The site poses a mixed chemical problem. Its center is a strand surface lined with valine, leucine and methionine, which rewards a snug apolar cover, while arginine, lysine and aspartate crowd the rim, so that a charge placed to satisfy one neighbor may sit close to another that repels it. A binder has to fill the first region without mishandling the second.

The target is the RanBP2-type domain-containing protein from the Fusarium oxysporum species complex, and the binder is a nanobody. Both the structures and the effect of every change were computed, read from the interface score of a structure prediction model; nothing was measured.

Target sequence: MPFNTLTPVVRGDHTHWRCCKLINGNICDTKNPMTDKTCSVCGIDRGIRSVALASNEDMLGVLASVDSEGREMWYYSITTNGTS

Starting nanobody: QVQLQESGGGLVQAGGSLRLSCKASGISISSYTITWYRQAPGKERELVALISPSGKAYTVDSVKGRFTISRDNVQNTVYLEMNNLKPEDTAVYYCNAYDDEDEAEYWGQGTQVTVSS

Computed backbone of the complex, before any changes:
């Protein structure tokens, strides 16, 4: 199993993401389910450095890039728990 | 000019502790997502810890309970406290600052951490 890879494939334990945008001096910080690409509070599609979260809010990684067609590449950390 | 300067690395025995600093100039770190990465010889760079502009801190599973990320806005510095260090923590540690609104990204030069068995 590769560790520390940049991948378009969303991990199975990656259930949520956290918006980390700073808009007009307001910090978002909203947790959204991965089924929603757009933040429920700020109304903006997730961007680079959105935090990949497991259901228990453990950080799995970050959104590393989004191309012009909206395709996302995630940068995930090494995990020993991927198959436990 | 924006600069990030890592410091606090060194040689330590397994079980030991180090505190890394990432001091910023030219930006206010409270407006940025600050991330620590590390890269060991022959391996790809890996995410270690992140602190959001709101101050919410995260660590990856492999260092959870051992590493703590924190921020001092007065000194414009982000810290990575590393406890119970293991030989597998040996790497060059880099800090990164990213501002999604301006799409601005900055990297430090890195600081070496070496953990002897």
């Amino acid at each position: 199993m590769p560790f520390n890879t940049l991948t378009p494939v969303v991990r199975g334990d990656h259930t949520h993401w956290r918006c980390c945008k700073l808009i007009n001096g307001n910090i978002c910080d909203t947790k959204n389910p991965m089924t929603d690409k757009t933040c429920s509070v700020c109304g903006i599609d997730r961007g680079i450095r959105s935090v990949a979260l497991a259901s228990n809010e453990d950080m799995l990684g970050v959104l590393a890039s989004v191309d012009s067609e909206g395709r996302e590449m995630w940068y995930y950390s090494i995990t020993t728990n991927g198959t436990s | 000019q924006v600069q990030l300067q890592e410091s606090g690395g060194g040689l330590v025995q397994a079980g030991g502790s180090l505190r890394l600093s990432c001091k910023a100039s030219g930006i206010s770190i409270s407006s940025y997502t600050i991330t620590w990465y590390r890269q060991a010889p022959g391996k790809e760079r890996e995410l270690v810890a992140l602190i959001s502009p709101s101050g919410k801190a995260y660590t990856v599973d492999s260092v959870k309970g051992r590493f703590t990320i924190s921020r001092d806005n007065v000194q414009n510095t982000v810290y990575l406290e590393m406890n119970n260090l293991k030989p597998e923590d040996t790497a060059v540690y880099y800090c990164n600052a990213y501002d999604d609104e301006d799409e601005a990204e900055y990297w430090g030069q890195g600081t070496q951490v070496t953990v002897s068995s």

Residues are numbered sequentially along each chain, not by an antibody scheme. In the starting model, the binder's CDR2 covered the strands and the loop around the target's I27 and D29, its CDR3 reached R49 and K21, and framework residues lined up along Y75. This design was the first current lead.

The first mutant carried T59F, at the end of CDR2, where the binder's T59 only grazed the target's M59. The substitution is predicted to impair binding, and the lead stayed as it was. The model gave no reliable arrangement for F59, so no new contacts can be read. A large aromatic ring may simply have been too bulky for a place where threonine made so light a contact.

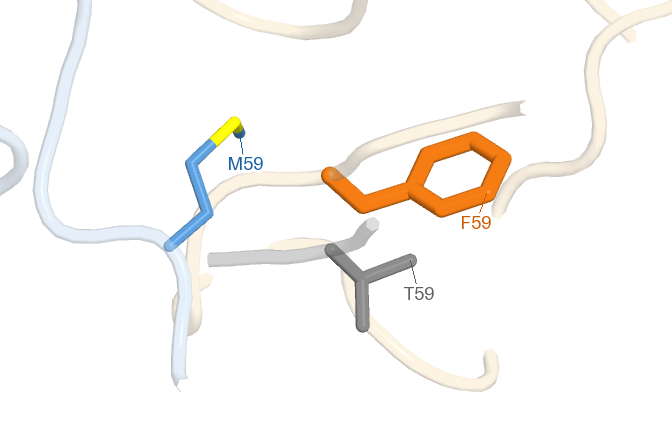
T59F beside the target's M59, with the old side chain in gray, the new one in orange and the target in blue. Only one of the repeated predictions is pictured each time, with dashes for its possible hydrogen bonds; the text follows the consensus of the predictions, so the two can differ.

Next came P53T, in the middle of CDR2, where the binder's P53 rested against I27 of the target. The calculation disfavored it, and proline was kept. The pose was again too uncertain to show what T53 touched. Threonine is more polar than proline, which probably suits an isoleucine neighbor less well.

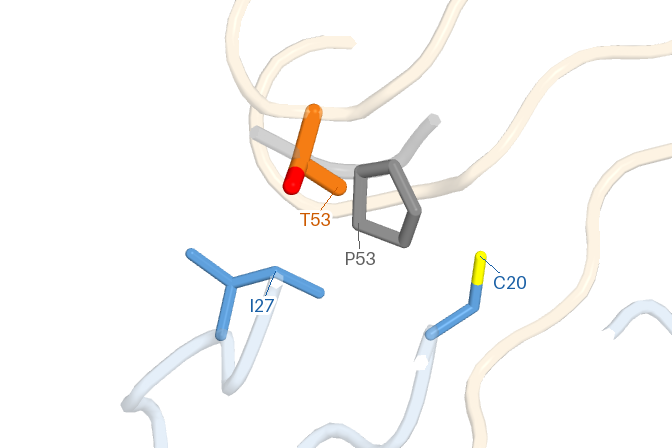
P53T in CDR2, near the target's C20 and I27.

Y58W changed a central CDR2 residue. The binder's Y58 hydrogen-bonded to the target's R18 and lay over V51, L53 and M59. This mutant is expected to hurt binding, and Y58 remained in the lead. No dependable contacts emerged for W58. Tryptophan keeps an aromatic surface but lacks tyrosine's hydroxyl, and it is larger; either difference could matter.

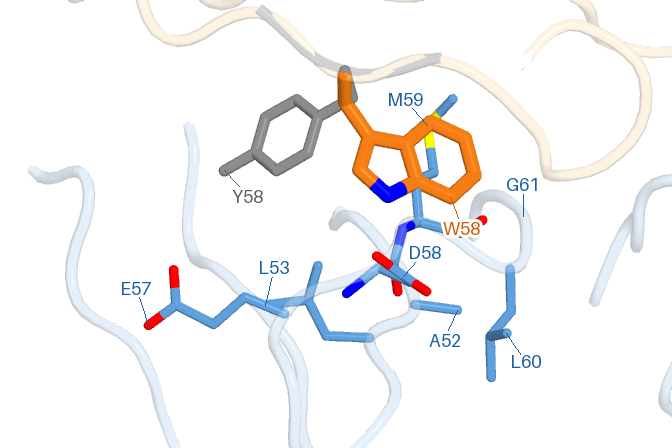
Y58W laid onto the earlier design's pose, with the target's A52, L53, E57, D58, M59, L60 and G61.

Y98A moved to CDR3, where the binder's Y98 covered I48 and R49 on the target. Computed binding went down, so the substitution was not carried forward. The interface of A98 could not be modelled with confidence. Alanine is too small to replace the surface that the tyrosine ring had covered, which is the likely cost.

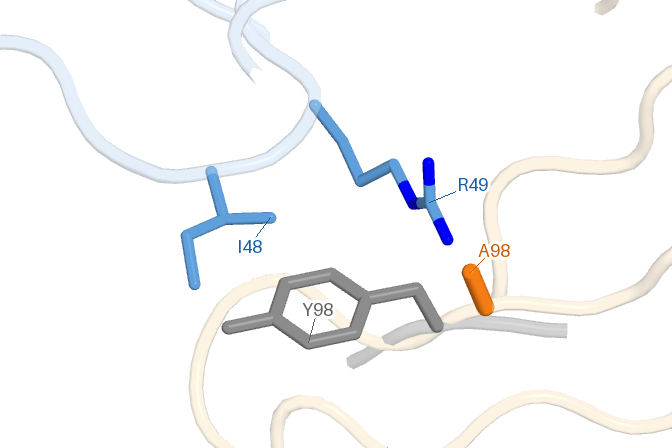
Y98A in CDR3, beside the target's I48 and R49.

K56R exchanged one basic CDR2 residue for another. The binder's K56 lay along R18 and D29, its charge close to the like charge of R18. The substitution is predicted to improve binding, and R56 became part of the current lead. R56 kept both neighbors, and the proximity to R18, but added a salt bridge with D29. That extra pairing of opposite charges probably accounts for the gain.

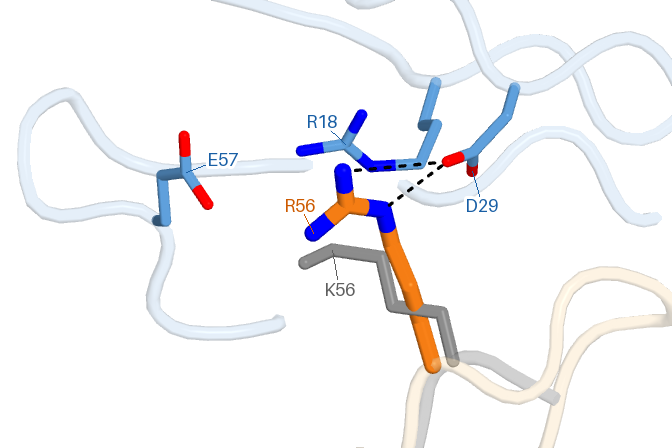
K56R in CDR2, near the target's R18, D29 and E57.

S52W placed the largest natural side chain at a CDR2 position where the binder's S52 made only slight contact with C20 of the target. It is predicted to be very harmful, and serine stayed. The model offered no trustworthy pose for W52. Sheer bulk is the simplest explanation, since there was little sign of room around the serine.

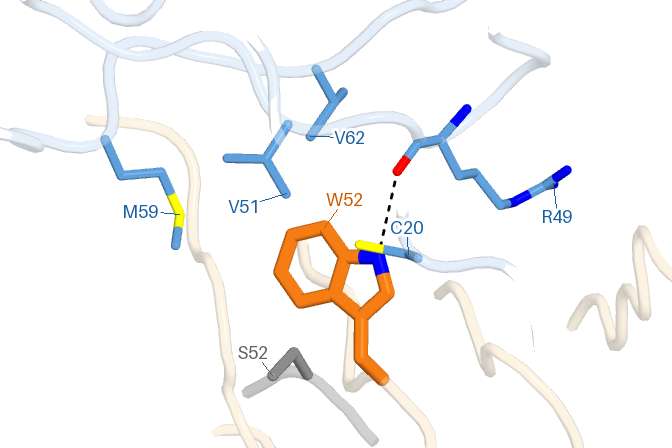
S52W in CDR2, surrounded by the target's C20, R49, V51, M59 and V62.

S54G removed a small polar CDR2 side chain. The binder's S54 hydrogen-bonded to the target's D29 and rested against it. The change is predicted to be harmless, with computed binding essentially level, and it was not adopted. G54 kept only faint contact with I27 and D29; nearby, S52 now met C20, while P53 traded I27 for L22. The lost hydrogen bond may have been worth little, or these shifts may have offset it.

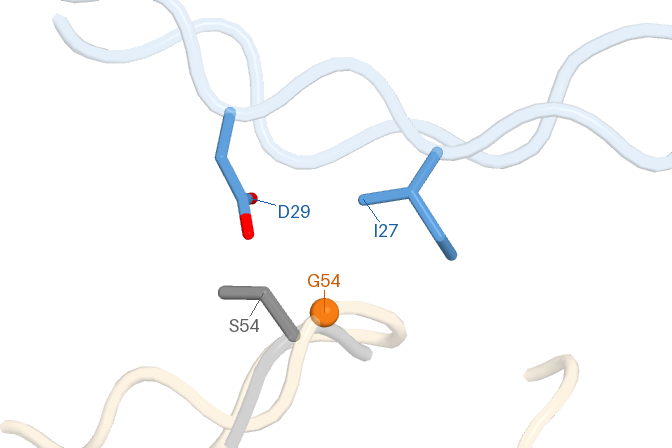
S54G in CDR2, near the target's I27 and D29.

Y58F returned to the center of CDR2, where Y58 still held R18 by a hydrogen bond and covered V51, L53 and M59. The mutant was strongly disfavored by the calculation, and tyrosine was retained. No confident contacts were available for F58. Because phenylalanine differs from tyrosine only by the missing hydroxyl, the result points to the polar contact with R18 as important.

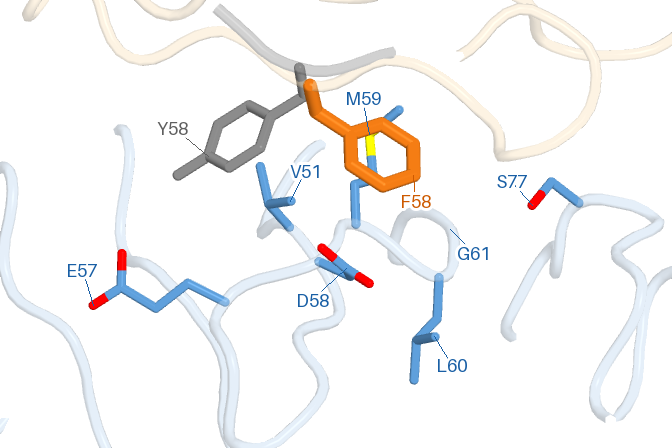
Y58F laid onto the earlier design's pose, with the target's V51, E57, D58, M59, L60, G61 and S77.

R56D reversed the charge at a position where the lead's R56 formed its salt bridge with D29 while also lying against R18. Computed binding fell sharply, and R56 stayed. The contacts of D56 could not be resolved. Aspartate could in principle have paired with R18, but it would also have set a negative charge near D29, and that repulsion is a likely cause.

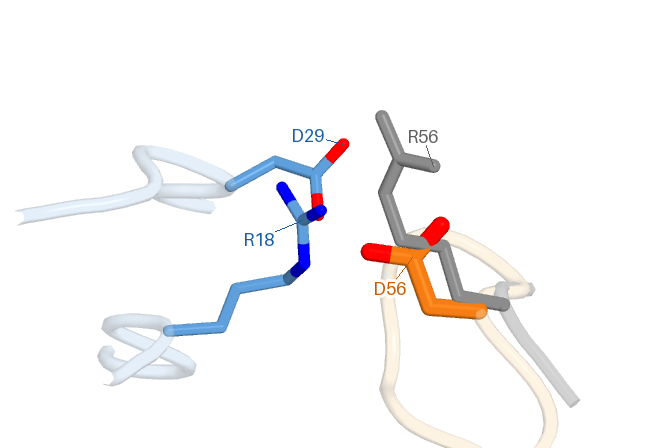
R56D laid onto the earlier design's pose, between the target's R18 and D29.

A57T altered the CDR2 residue between R56 and Y58; the binder's A57 had no steady contact with the target. The substitution is expected to hurt badly, and alanine was kept. No dependable pose was found for T57. The contacts do not explain this result, though the added bulk might disturb the neighboring side chains.

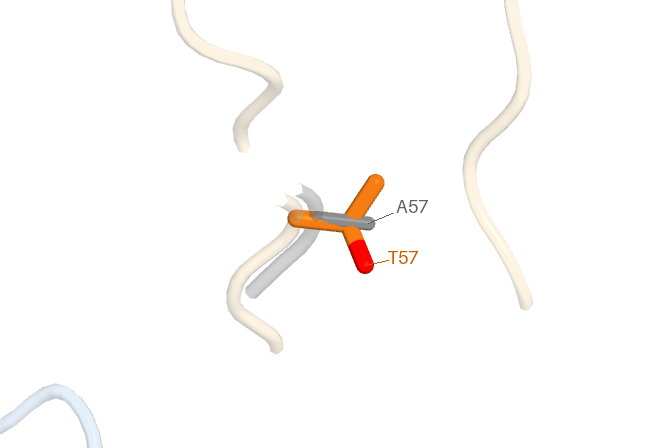
A57T laid onto the earlier design's pose, where no target residue is close enough to be drawn.

D100T replaced an acidic CDR3 residue. The binder's D100 formed a salt bridge with the target's K21. The calculation favored this mutant, and T100 joined R56 in the current lead. T100 lay against K21 and its side chain hydrogen-bonded to the backbone of L22, while S52 also came to rest on C20. Threonine, with a methyl group and a hydroxyl, could supply both kinds of contact, which may have more than repaid the lost charge pair.

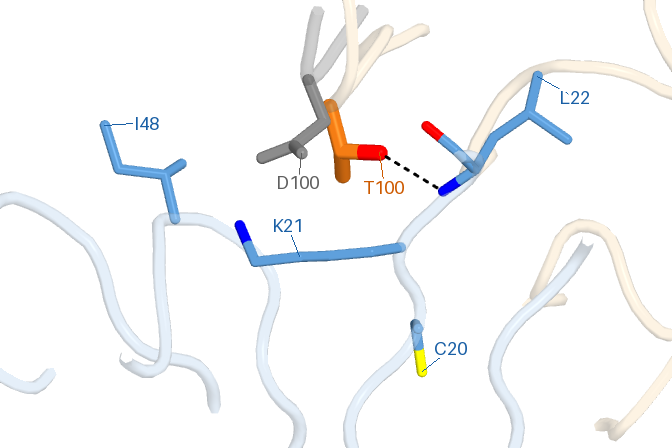
D100T in CDR3, near the target's C20, K21, L22 and I48.

Y58L kept an apolar side chain at position 58 but dropped the ring, along with the hydroxyl that reached R18; the tyrosine had also covered V51, L53 and M59. Binding is predicted to be greatly impaired, so Y58 was retained. The model settled on no clear contacts for L58. Leucine can be buried against apolar neighbors, but it cannot hydrogen-bond to R18.

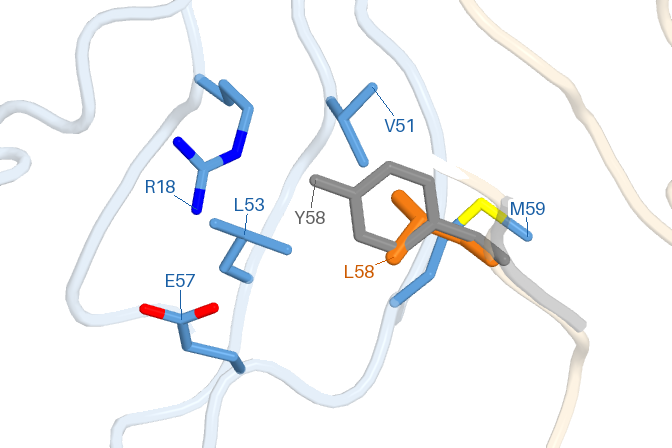
Y58L laid onto the earlier design's pose, with the target's R18, V51, L53, E57 and M59.

L50Y changed the residue at the start of CDR2, where the binder's L50 was buried against V51 and M59 of the target. This was another large predicted loss, and leucine stayed in the lead. Nothing reliable could be read about Y50's surroundings. Tyrosine is larger and more polar than leucine, probably a poor exchange in an apolar contact.

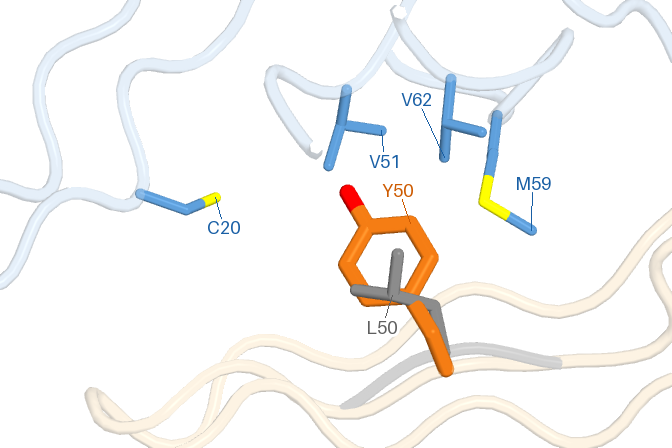
L50Y laid onto the earlier design's pose, near the target's C20, V51, M59 and V62.

R56M tested a long, uncharged side chain where R56 bridged to D29 and lay along R18. The substitution is predicted to be severely harmful, and arginine was kept. M56 had no confidently modelled contacts. Methionine offers length without positive charge, so it could not have replaced the salt bridge.

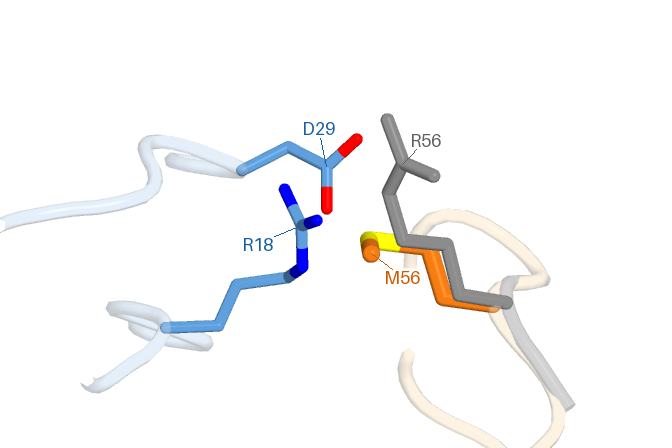
R56M laid onto the earlier design's pose, near the target's R18 and D29.

Y58V put a still smaller apolar side chain in place of the tyrosine that bonded to R18 and covered V51, L53 and M59. The calculation disfavored it heavily, leaving the lead unchanged. V58 gave no interpretable pose. Valine has neither the hydroxyl nor the reach of tyrosine, so both parts of the original contact were probably weakened.

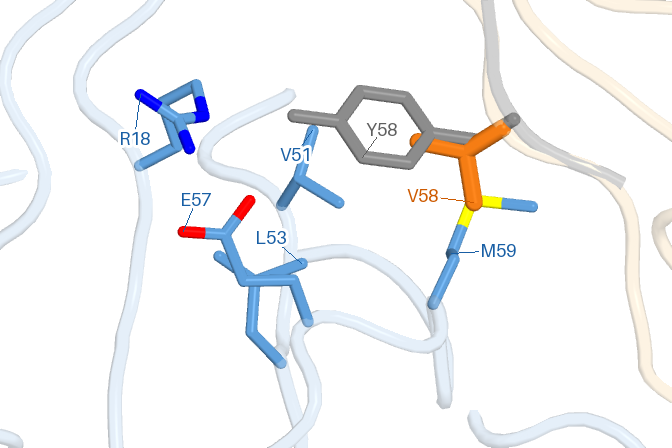
Y58V laid onto the earlier design's pose, with the target's R18, V51, L53, E57 and M59.

R56W substituted a broad aromatic ring for the arginine that paired with D29 and lay beside R18. Computed binding dropped steeply, and R56 remained. No reliable contacts could be assigned to W56. Like methionine, tryptophan has no positive charge to offer D29.

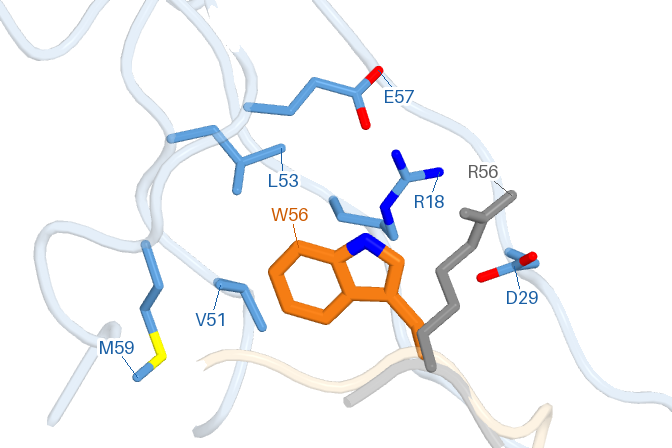
R56W laid onto the earlier design's pose, with the target's R18, D29, V51, L53, E57 and M59.

S54A trimmed the hydroxyl from S54, which in the current lead hydrogen-bonded to D29 and rested against it. The mutant is predicted to be helpful, and A54 was carried forward with R56 and T100. A54 still touched D29, without the hydrogen bond. The contacts alone do not show why this should be a gain; perhaps a small apolar group avoids the cost of burying a hydroxyl there.

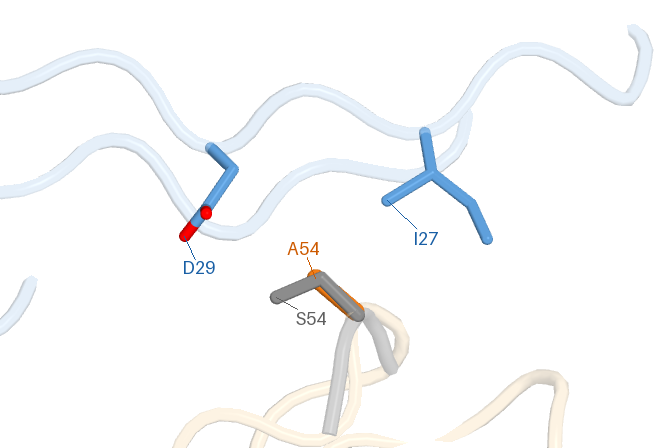
S54A in CDR2, beside the target's I27 and D29.

S52I enlarged the CDR2 side chain that now rested on C20. It is expected to hurt, so serine stayed. I52 touched both R18 and C20, but elsewhere the binder's Y37 exchanged Y75 for F3, R45 lost its backbone hydrogen bond to Y75, and L47 left G61. The bulkier side chain may have shifted the binder, gaining local contact at the expense of the framework edge.

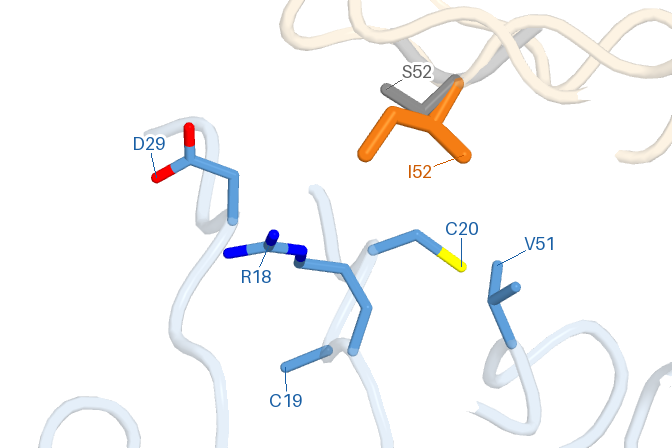
S52I in CDR2, near the target's R18, C19, C20, D29 and V51.

P53N exchanged the proline that now lay across C20, L22 and I27. The substitution is predicted to impair binding and was not adopted. The side chain of N53 hydrogen-bonded to the backbone of C20 and kept I27. T100 also gained a hydrogen bond to that backbone and contact with C20, and E101 met L22, but S52 left C20 and T100 left K21. The contact changes do not settle the matter; asparagine's greater polarity may suit this apolar corner less well.

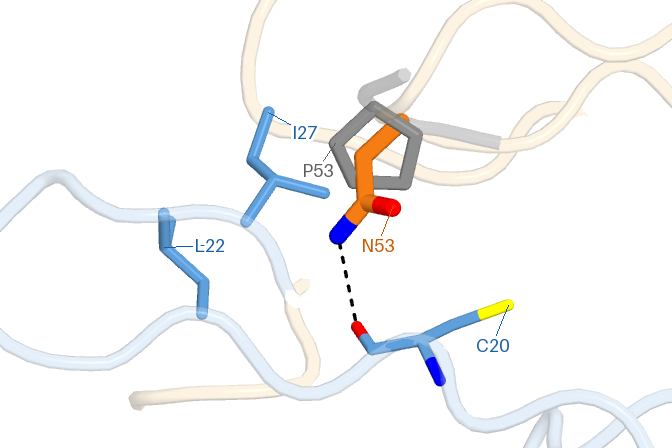
P53N in CDR2, beside the target's C20, L22 and I27.

The best design overall was therefore S54A/K56R/D100T, predicted to bind far better than the starting nanobody, with a confidently modelled interface.

Final nanobody: QVQLQESGGGLVQAGGSLRLSCKASGISISSYTITWYRQAPGKERELVALISPAGRAYTVDSVKGRFTISRDNVQNTVYLEMNNLKPEDTAVYYCNAYDTEDEAEYWGQGTQVTVSS

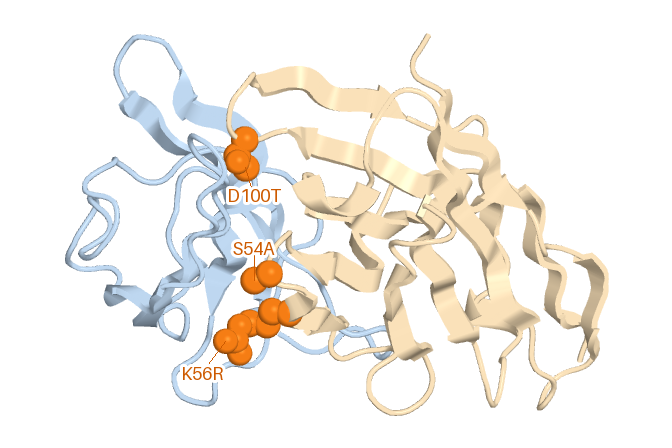
The whole final complex, with the target in pale blue, the binder in pale orange and the side chains that differ from the start as orange spheres.

What this target wants from a binder, as far as the predictions go, begins with a tyrosine at position 58. Tryptophan, phenylalanine, leucine and valine were all disfavored there. All lack the hydroxyl that reaches R18, and the phenylalanine result suggests that apolar cover over V51, L53 and M59 is not enough by itself.

Position 56 favors a positive charge facing D29, with arginine predicted to outperform lysine even though R18 is close by. Acidic and uncharged replacements both fared badly. At position 50, the predictions favor leucine against V51 and M59 over the larger tyrosine.

The rest of CDR2 seems to favor restraint. Serine at 52 was preferred to isoleucine and tryptophan, and proline at 53 to threonine and asparagine. Position 54 tolerated glycine and favored alanine, so a hydrogen bond to D29 appears dispensable there. Added bulk at 57 or 59 was disfavored, although the reason at 57 remains unclear.

In CDR3, the predictions favor keeping tyrosine at 98 over I48 and R49, and threonine over aspartate at 100, where contact with K21 and the L22 backbone seems to outweigh a salt bridge. Contacts left untested, such as K64 with D58 and E105 with R49, look reasonable to preserve, but their worth is unknown. The broader lesson is to match charge at D29, keep the polar reach to R18, and avoid crowding the small positions between them.